# Fitting a minibinder to a hydrogenase maturation protease

The surface this binder covers, on a hydrogenase maturation protease from Bacteroidota, is a nonpolar patch formed by helices and nearby loops, with a mostly acidic rim on one side. A helical minibinder of 68 residues lies across it. All structures and binding effects described here are computed, and none has been measured.

Target sequence: MSNPRILIYGYGNPGRQDDGLGVFLAEEVEKWARENHLDHIRTETNYQLNIEDAAEIHDADIVIFADASLATEESFRLEKLQPSPRVEFTMHAVDPAFILYLCDTVYGTIPEAYVLHLKGDSYEMYEGLTAKGQKVLKEAFGWICSFLTSKSIPE

Starting binder: RRERELEFFLLLFRYLLENRDRVRRAARAGSPEGRVFRPLLRSVVDYFREHGVPEYDEARRFYRYAFA

Predicted complex (target, then binder):
Amino acid sequence: MSNPRILIYGYGNPGRQDDGLGVFLAEEVEKWARENHLDHIRTETNYQLNIEDAAEIHDADIVIFADASLATEESFRLEKLQPSPRVEFTMHAVDPAFILYLCDTVYGTIPEAYVLHLKGDSYEMYEGLTAKGQKVLKEAFGWICSFLTSKSIPE
Amino acid sequence: RRERELEFFLLLFRYLLENRDRVRRAARAGSPEGRVFRPLLRSVVDYFREHGVPEYDEARRFYRYAFA
Repeated sequence: MSNPRILIYGYGNPGRQDDGLGVFLAEEVEKWARENHLDHIRTETNYQLNIEDAAEIHDADIVIFADASLATEESFRLEKLQPSPRVEFTMHAVDPAFILYLCDTVYGTIPEAYVLHLKGDSYEMYEGLTAKGQKVLKEAFGWICSFLTSKSIPE
Repeated sequence: RRERELEFFLLLFRYLLENRDRVRRAARAGSPEGRVFRPLLRSVVDYFREHGVPEYDEARRFYRYAFA
């Protein structure tokens, strides 16, 4: 029995305040995983998702997409993701559900997939998380470390 | 990373080619399925052009066959 291969994929624009939340979360997880020698956990970041990201996820057992959201009232919320053939191309952006659909179509695999929605406060073209964004990042980071540990073989 | 991207686009192209009659039928019908196929094949064509992939001319001709 071996650890599941886990990918944390954070996306957004760090130059737009709290739109960087997904990217910063993935960076914190990368540091934590490296410092704790958790070789089964890897991370990716990008400004946005692209269809070729199916290639990044297809060989993972678990994928967590991390993204800033205005729609959640909670500090953060985890959503279980299912593949969707619905196309939403807007200047090269695609939904995580469509990436999962392409993963199935092209590779014949469907990782156990989630979106972690991170509540952002402000999105001006200005670097740096808001004070509320920093609090969300800290809370979500603590939570995701516990979540990832629960998915891993003890010790 | 570039190696995995190339593999993805070649596999996507193969999938679309294997289904080329379905792609054209969906395109002619103006169906929801055709609206998915169009941006996928466009992405293949653009990637092949940008990266000098030998299959570019075939992909471009397929795009024209299905959507022109």

Each round makes substitutions in the working design, the best binder so far, and compares the variant with it.

## The first helix and the nonpolar patch

Round 1. Which is predicted to bind more strongly, L11->R or the working design?

Result: Neither; they look equivalent. Binder L11 rests against target V106 and Y107, and arginine keeps both contacts, probably through the nonpolar stem of its side chain. Leucine stays.

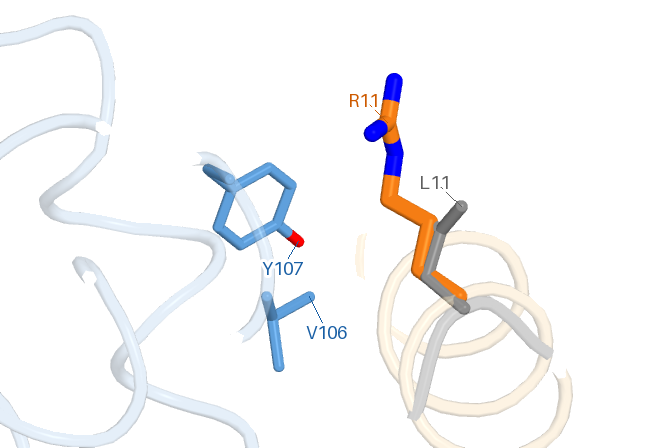
L11->R beside target V106 and Y107, with the old side chain gray, the new one orange and target residues blue. Only one of the repeated predictions is pictured each time, with dashes for its possible hydrogen bonds; the text follows the consensus of the predictions, so the two can differ.

Round 2. Is the combination F8->W, L12->M and Y15->S likely to harm binding?

Result: Yes, it is predicted to be very harmful. Binder F8 normally nestles among target I51, E52, A54, V106 and Y107, while L12 meets V106 and Y15 meets T105. The variant cannot be placed reliably. Tryptophan may be too large for the F8 site, but any of the three could be responsible.

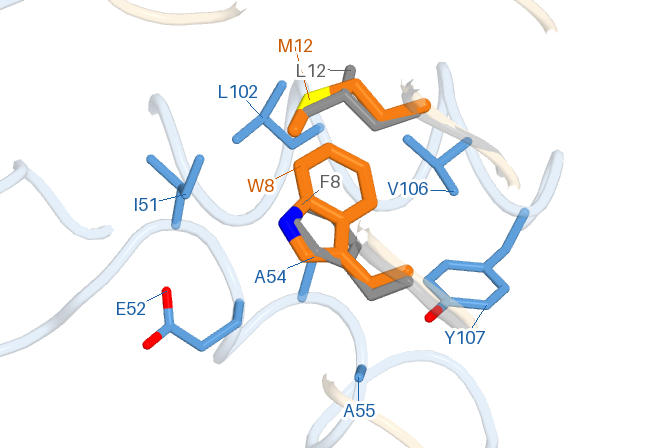
F8->W and L12->M, laid onto the earlier design's pose, near target I51, E52, V106 and Y107.

Round 3. How does predicted binding shift, if at all, with R1->W, F8->N and L12->Y?

Result: It shifts sharply downward, and the binder's position becomes uncertain. Tryptophan cannot replace R1's salt bridges to target E44, D53 and E56. Asparagine is small and polar for the F8 site, and tyrosine adds bulk where L12 meets target V106. Each is a plausible cost.

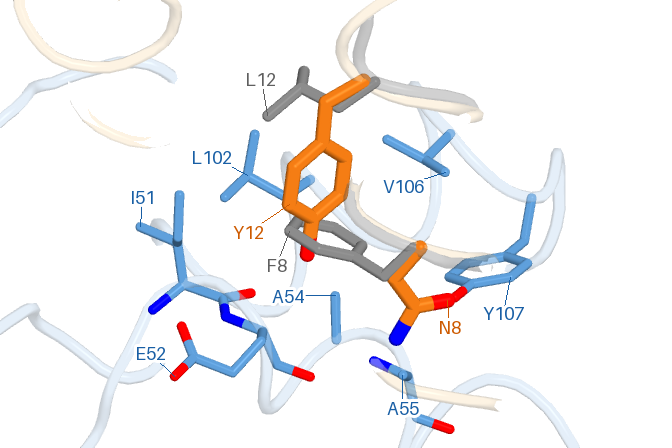
F8->N and L12->Y, laid onto the earlier design's pose, near target I51, A54, V106 and Y107.

Round 4. Assume R4->M, V36->S and L40->F are introduced. Is binding predicted to drop?

Result: Yes, steeply, with no dependable model of the complex. Binder R4 forms salt bridges with target E56 and D59 and a hydrogen bond to the backbone of A55, which methionine's side chain cannot reproduce. On the second helix, V36 and L40 both lean on target F98, so two regions are disturbed together.

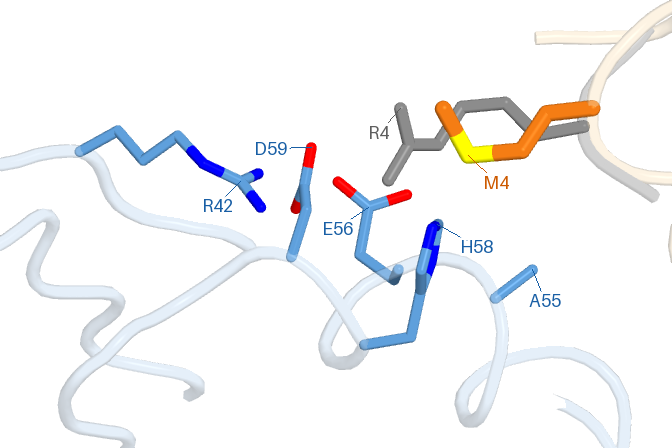
R4->M among target R42, A55, E56, H58 and D59.

Round 5. Does the variant with F8->Y, F9->L and Y15->F gain or lose predicted affinity?

Result: It loses a great deal, and its placement is unresolved. Binder F8 and F9 both cover target I51 and E52, and Y15 touches T105. The substitutions look conservative, yet a hydroxyl at position 8 could be costly to bury, and leucine may cover less than the F9 ring.

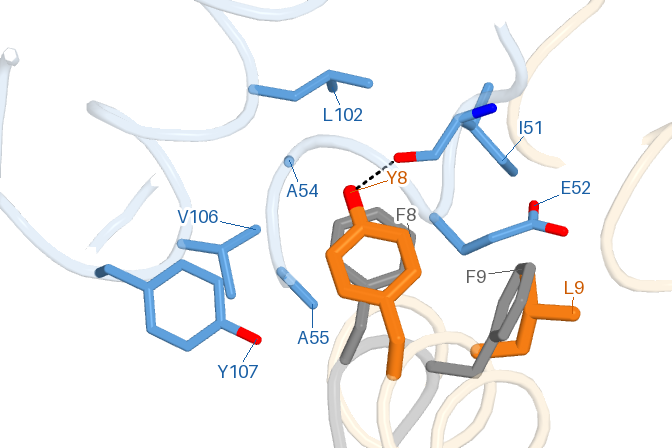
F8->Y and F9->L near target I51, E52, V106 and Y107.

## The second helix and the neighboring contacts

Round 6. Y15->F, A29->G and V36->I: keep or toss, on predicted binding?

Result: Either, since binding looks unaffected; the working design stays. F15 still meets target T105, so the hydroxyl seems dispensable, which points to positions 8 and 9 in round 5. I36 keeps target F98 and trades V87 for P85. Position 29 has no lasting target contact, and binder R4 loses its packing against target A55 without evident cost.

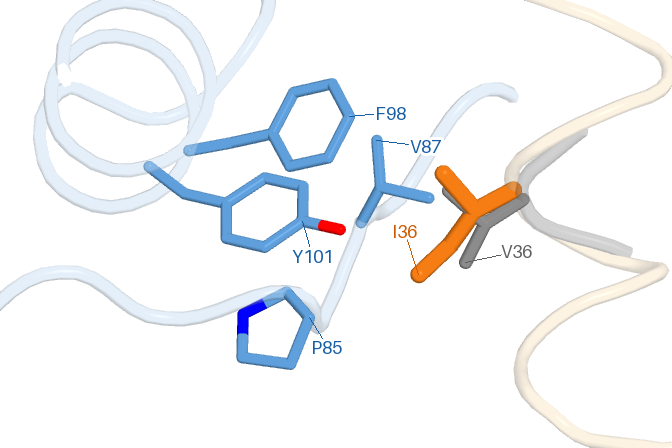
V36->I beside target P85, V87, F98 and Y101.

Round 7. Which ranks higher for predicted binding, S43->G or the working design?

Result: They come out about even. Binder S43 only grazes target I51, and glycine gives up that touch, which apparently contributes little. Serine stays.

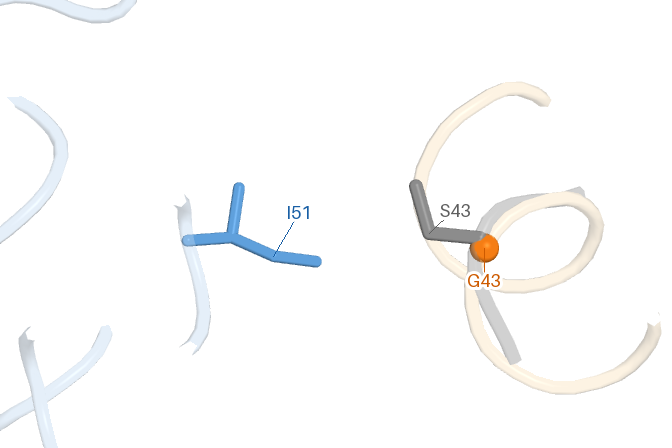
S43->G near target I51.

Round 8. Is L11->F likely to be harmful to binding?

Result: Yes, severely so in the prediction. Leucine fits against target V106 and Y107, but with phenylalanine no trustworthy binding arrangement emerges. Since arginine is tolerated here, shape seems to matter more than greasiness: a flexible chain can adapt where a broad, rigid ring may not.

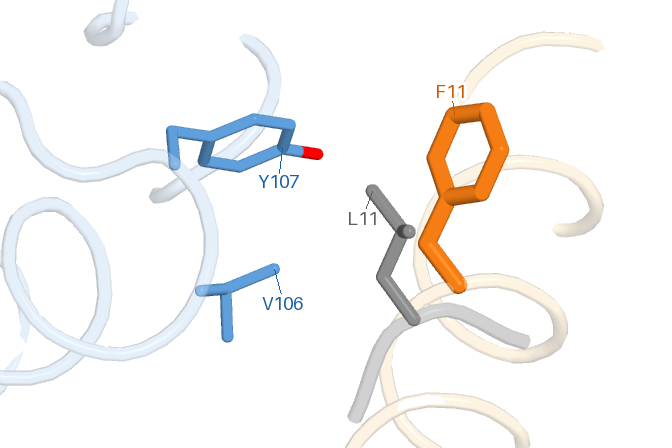
L11->F beside target V106 and Y107.

Round 9. Which way, if any, does predicted binding move with F9->M, V36->L and P39->Q?

Result: It moves down. M9 keeps target I51 but loses E52, and L36 keeps F98 but loses V87. Q39 touches target F89 as proline does, and binder F8 gains a contact with target L102. Losing V87 is tolerated in round 6, so the missing F9 ring is a reasonable suspect, though it is not tested alone.

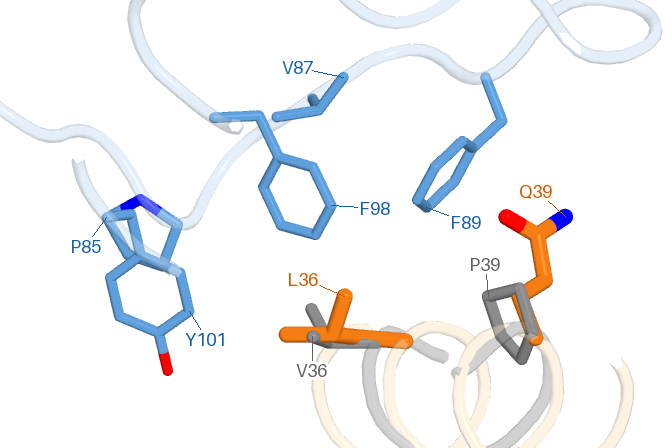
V36->L and P39->Q near target P85, V87, F89 and F98.

## The acidic rim and the F98 patch

Round 10. Suppose the binder carries R1->K, R4->M and V36->I. Is binding predicted to drop?

Result: Yes, by a wide margin. K1 holds none of R1's salt bridges. M4 lies against target A55 and E56 but loses the salt bridges to E56 and D59 and the backbone hydrogen bond. I36 sits as in round 6, so the loss probably arises at the acidic rim.

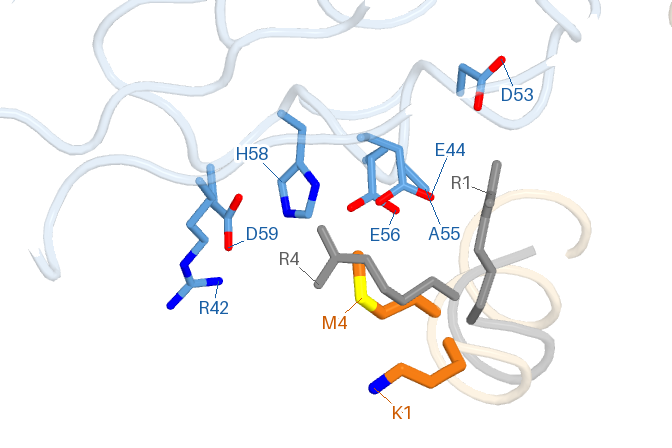
R4->M and R1->K facing target E44, D53, A55, E56 and D59.

Round 11. Does L40->V gain or lose predicted affinity against the working design?

Result: It loses affinity. Binder L40 spans target F98 and L102, whereas the shorter valine reaches only F98. This position appears to need leucine's length, and valine is also less at home in a helix.

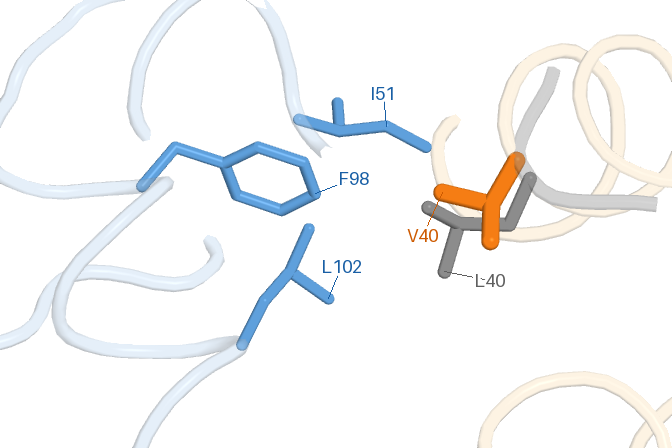
L40->V near target I51, F98 and L102.

Round 12. R1->K: keep or toss, as far as predicted binding goes?

Result: Either; binding looks unchanged, and arginine stays. Lysine keeps the charge but makes no stable contact with target E44, D53 or E56. Salt bridges from an exposed chain end may be worth little, leaving R4->M as the likeliest cause in round 10.

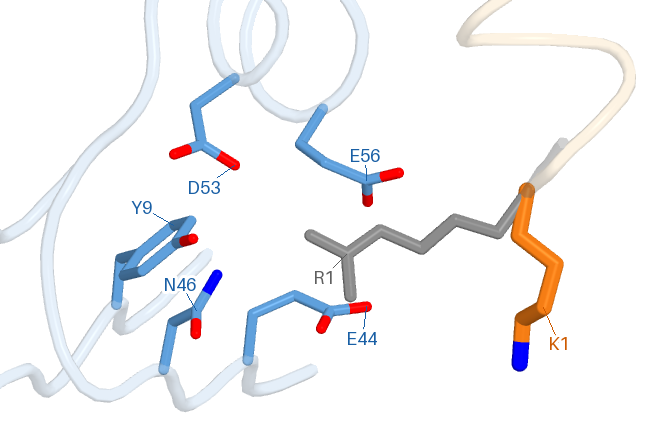
R1->K near target E44, D53 and E56.

Round 13. Rank V36->S against the working design: which is predicted to bind more strongly?

Result: Neither stands out, so valine remains. Serine keeps target F98 and lets go of V87, while binder L40 picks up target I51. Position 36 seems forgiving, which directs suspicion in round 4 toward R4->M or L40->F.

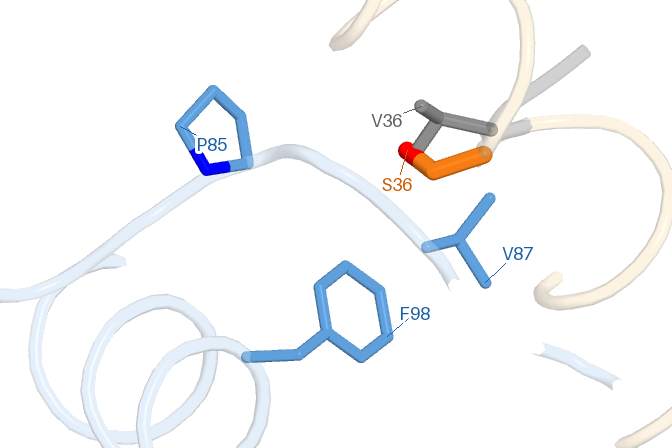
V36->S beside target P85, V87 and F98.

Round 14. Are R1->L, F9->L and Y15->F together likely to harm binding?

Result: Yes, the predicted harm is large. L1 loses the salt bridges, L9 keeps target E52 but loses I51, and F15 still touches T105. New contacts from binder F8 to target A55 and binder L40 to target I51 do not compensate. Earlier rounds tolerate Y15->F and the loss of R1's bridges, so F9->L is the leading suspect, though leucine at position 1 may contribute.

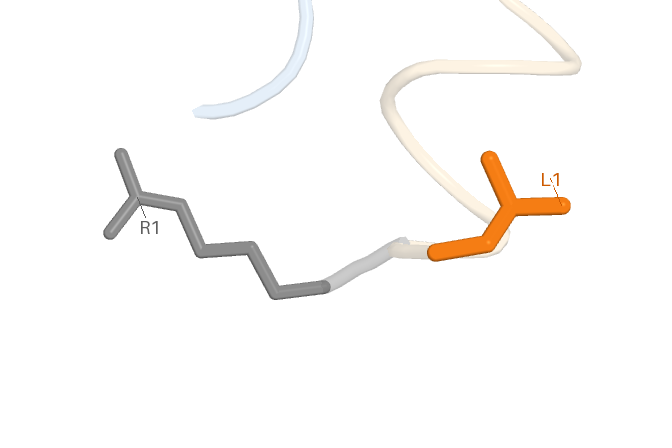
R1->L, with the old binder laid onto the new pose and no target residue close enough to draw.

## Around target E52, E56 and the loops

Round 15. How does predicted binding shift, if at all, with E5->H?

Result: It shifts upward. Binder E5 lies against target E52, putting two negative charges close together. Histidine keeps that contact, removes the like-charge pairing and adds a hydrogen bond to target E56. Both effects probably help, and H5 joins the working design.

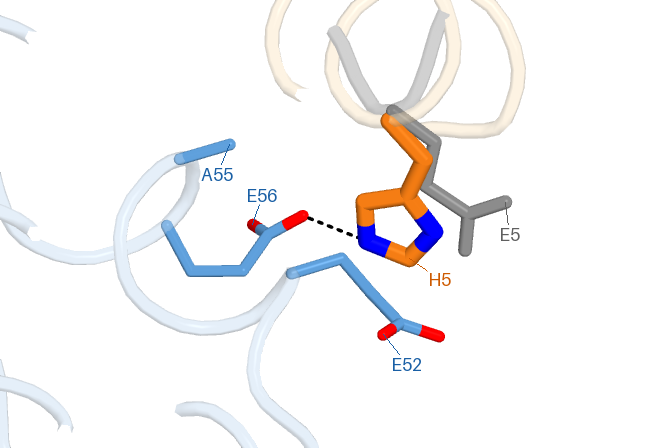
E5->H beside target E52, A55 and E56.

Round 16. Assume R4->M, L11->N and L12->M are introduced. Is binding predicted to drop?

Result: Yes, drastically, and the model finds no convincing placement. Methionine again removes R4's charge from beside target E56 and D59. Asparagine offers little nonpolar surface where L11 meets target V106 and Y107, and L12's contact with V106 is also at stake. The costs cannot be separated.

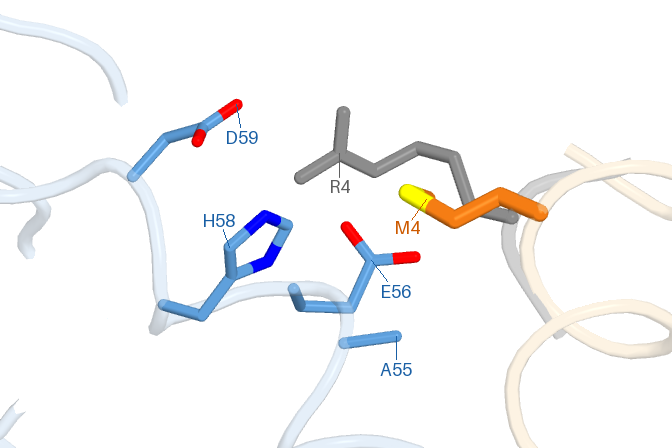
R4->M near target A55, E56, H58 and D59.

Round 17. Does E55->A gain or lose predicted affinity?

Result: Neither; affinity is expected to hold. Binder position 55, on the third helix, does not engage the target as either glutamate or alanine. The substitution is not adopted.

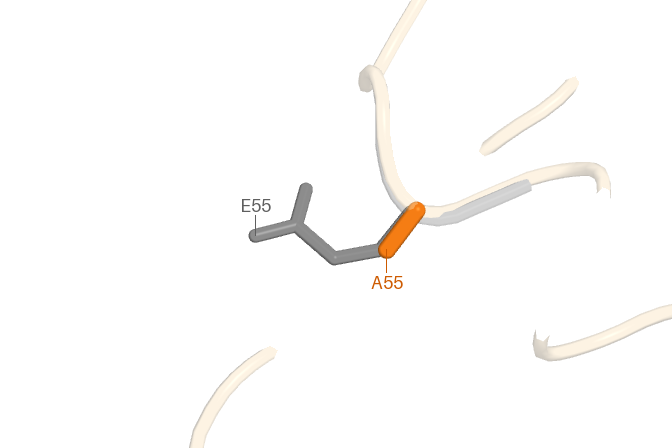
E55->A, with no target residue close enough to draw.

Round 18. R1->S: keep or toss, judging by predicted binding?

Result: Either, as binding looks level; arginine is retained. In the working design, R1 pairs with target E44 and E56. Serine replaces those bridges with a backbone hydrogen bond to E56, further suggesting that the charge here is optional.

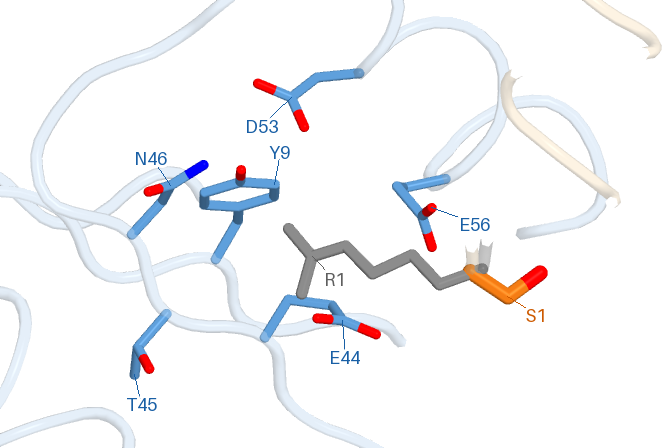
R1->S near target E44, D53 and E56.

Round 19. Which is predicted to bind more strongly, the working design or the variant with L6->R, R35->A and P39->F?

Result: The variant appears stronger. Binder P39 now touches only target M91, whereas F39 reaches I51, M91, V94 and F98. The ring plausibly fills a nonpolar hollow that proline leaves open. Positions 6 and 35 make no persistent target contact before or after, so F39 is the natural explanation, although it is not isolated. All three are carried forward.

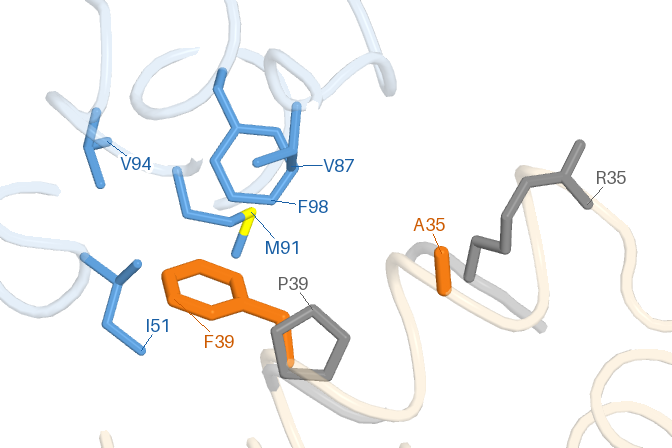
P39->F and R35->A, with target I51, V87, M91, V94 and F98.

## What this target wants

The best design carries E5->H, L6->R, R35->A and P39->F. It is predicted to bind better than the starting binder, and its interface is modelled with confidence.

Final binder: RRERHREFFLLLFRYLLENRDRVRRAARAGSPEGAVFRFLLRSVVDYFREHGVPEYDEARRFYRYAFA

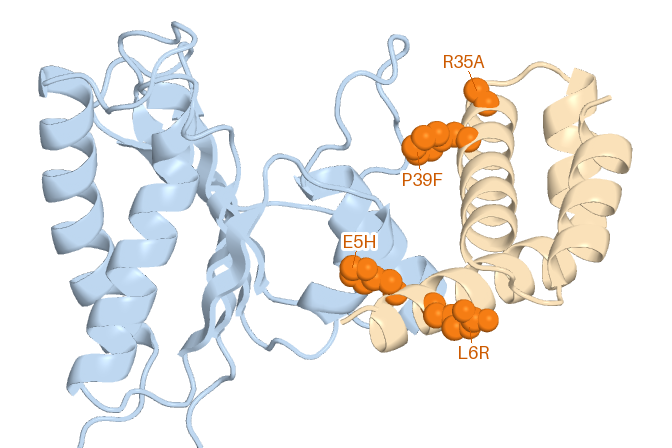
The final complex, with the target pale blue, the binder pale orange and side chains that differ from the start as orange spheres.

The predictions favor a well-fitted nonpolar core. On the first helix, that means phenylalanine at binder positions 8 and 9 over target I51 and E52, with F8 also reaching V106 and Y107, and leucine at 12 against V106. Every variant altering these positions fares worse, though always with other substitutions present. Position 11 accepts leucine or arginine, and position 15 tyrosine or phenylalanine. On the second helix, the models favor leucine at 40, spanning target F98 and L102, and probably an aromatic ring at 39, reaching I51, M91, V94 and F98.

At the acidic rim, they favor arginine at binder position 4, near target D59 and the A55 backbone, and histidine at 5, hydrogen bonded to E56. Binder positions 1, 36, 43 and 55 tolerate at least some change. The predictions argue against an acid facing target E52, phenylalanine at 11, a shorter side chain at 40 and, less directly, giving up R4 or the rings at 8 and 9.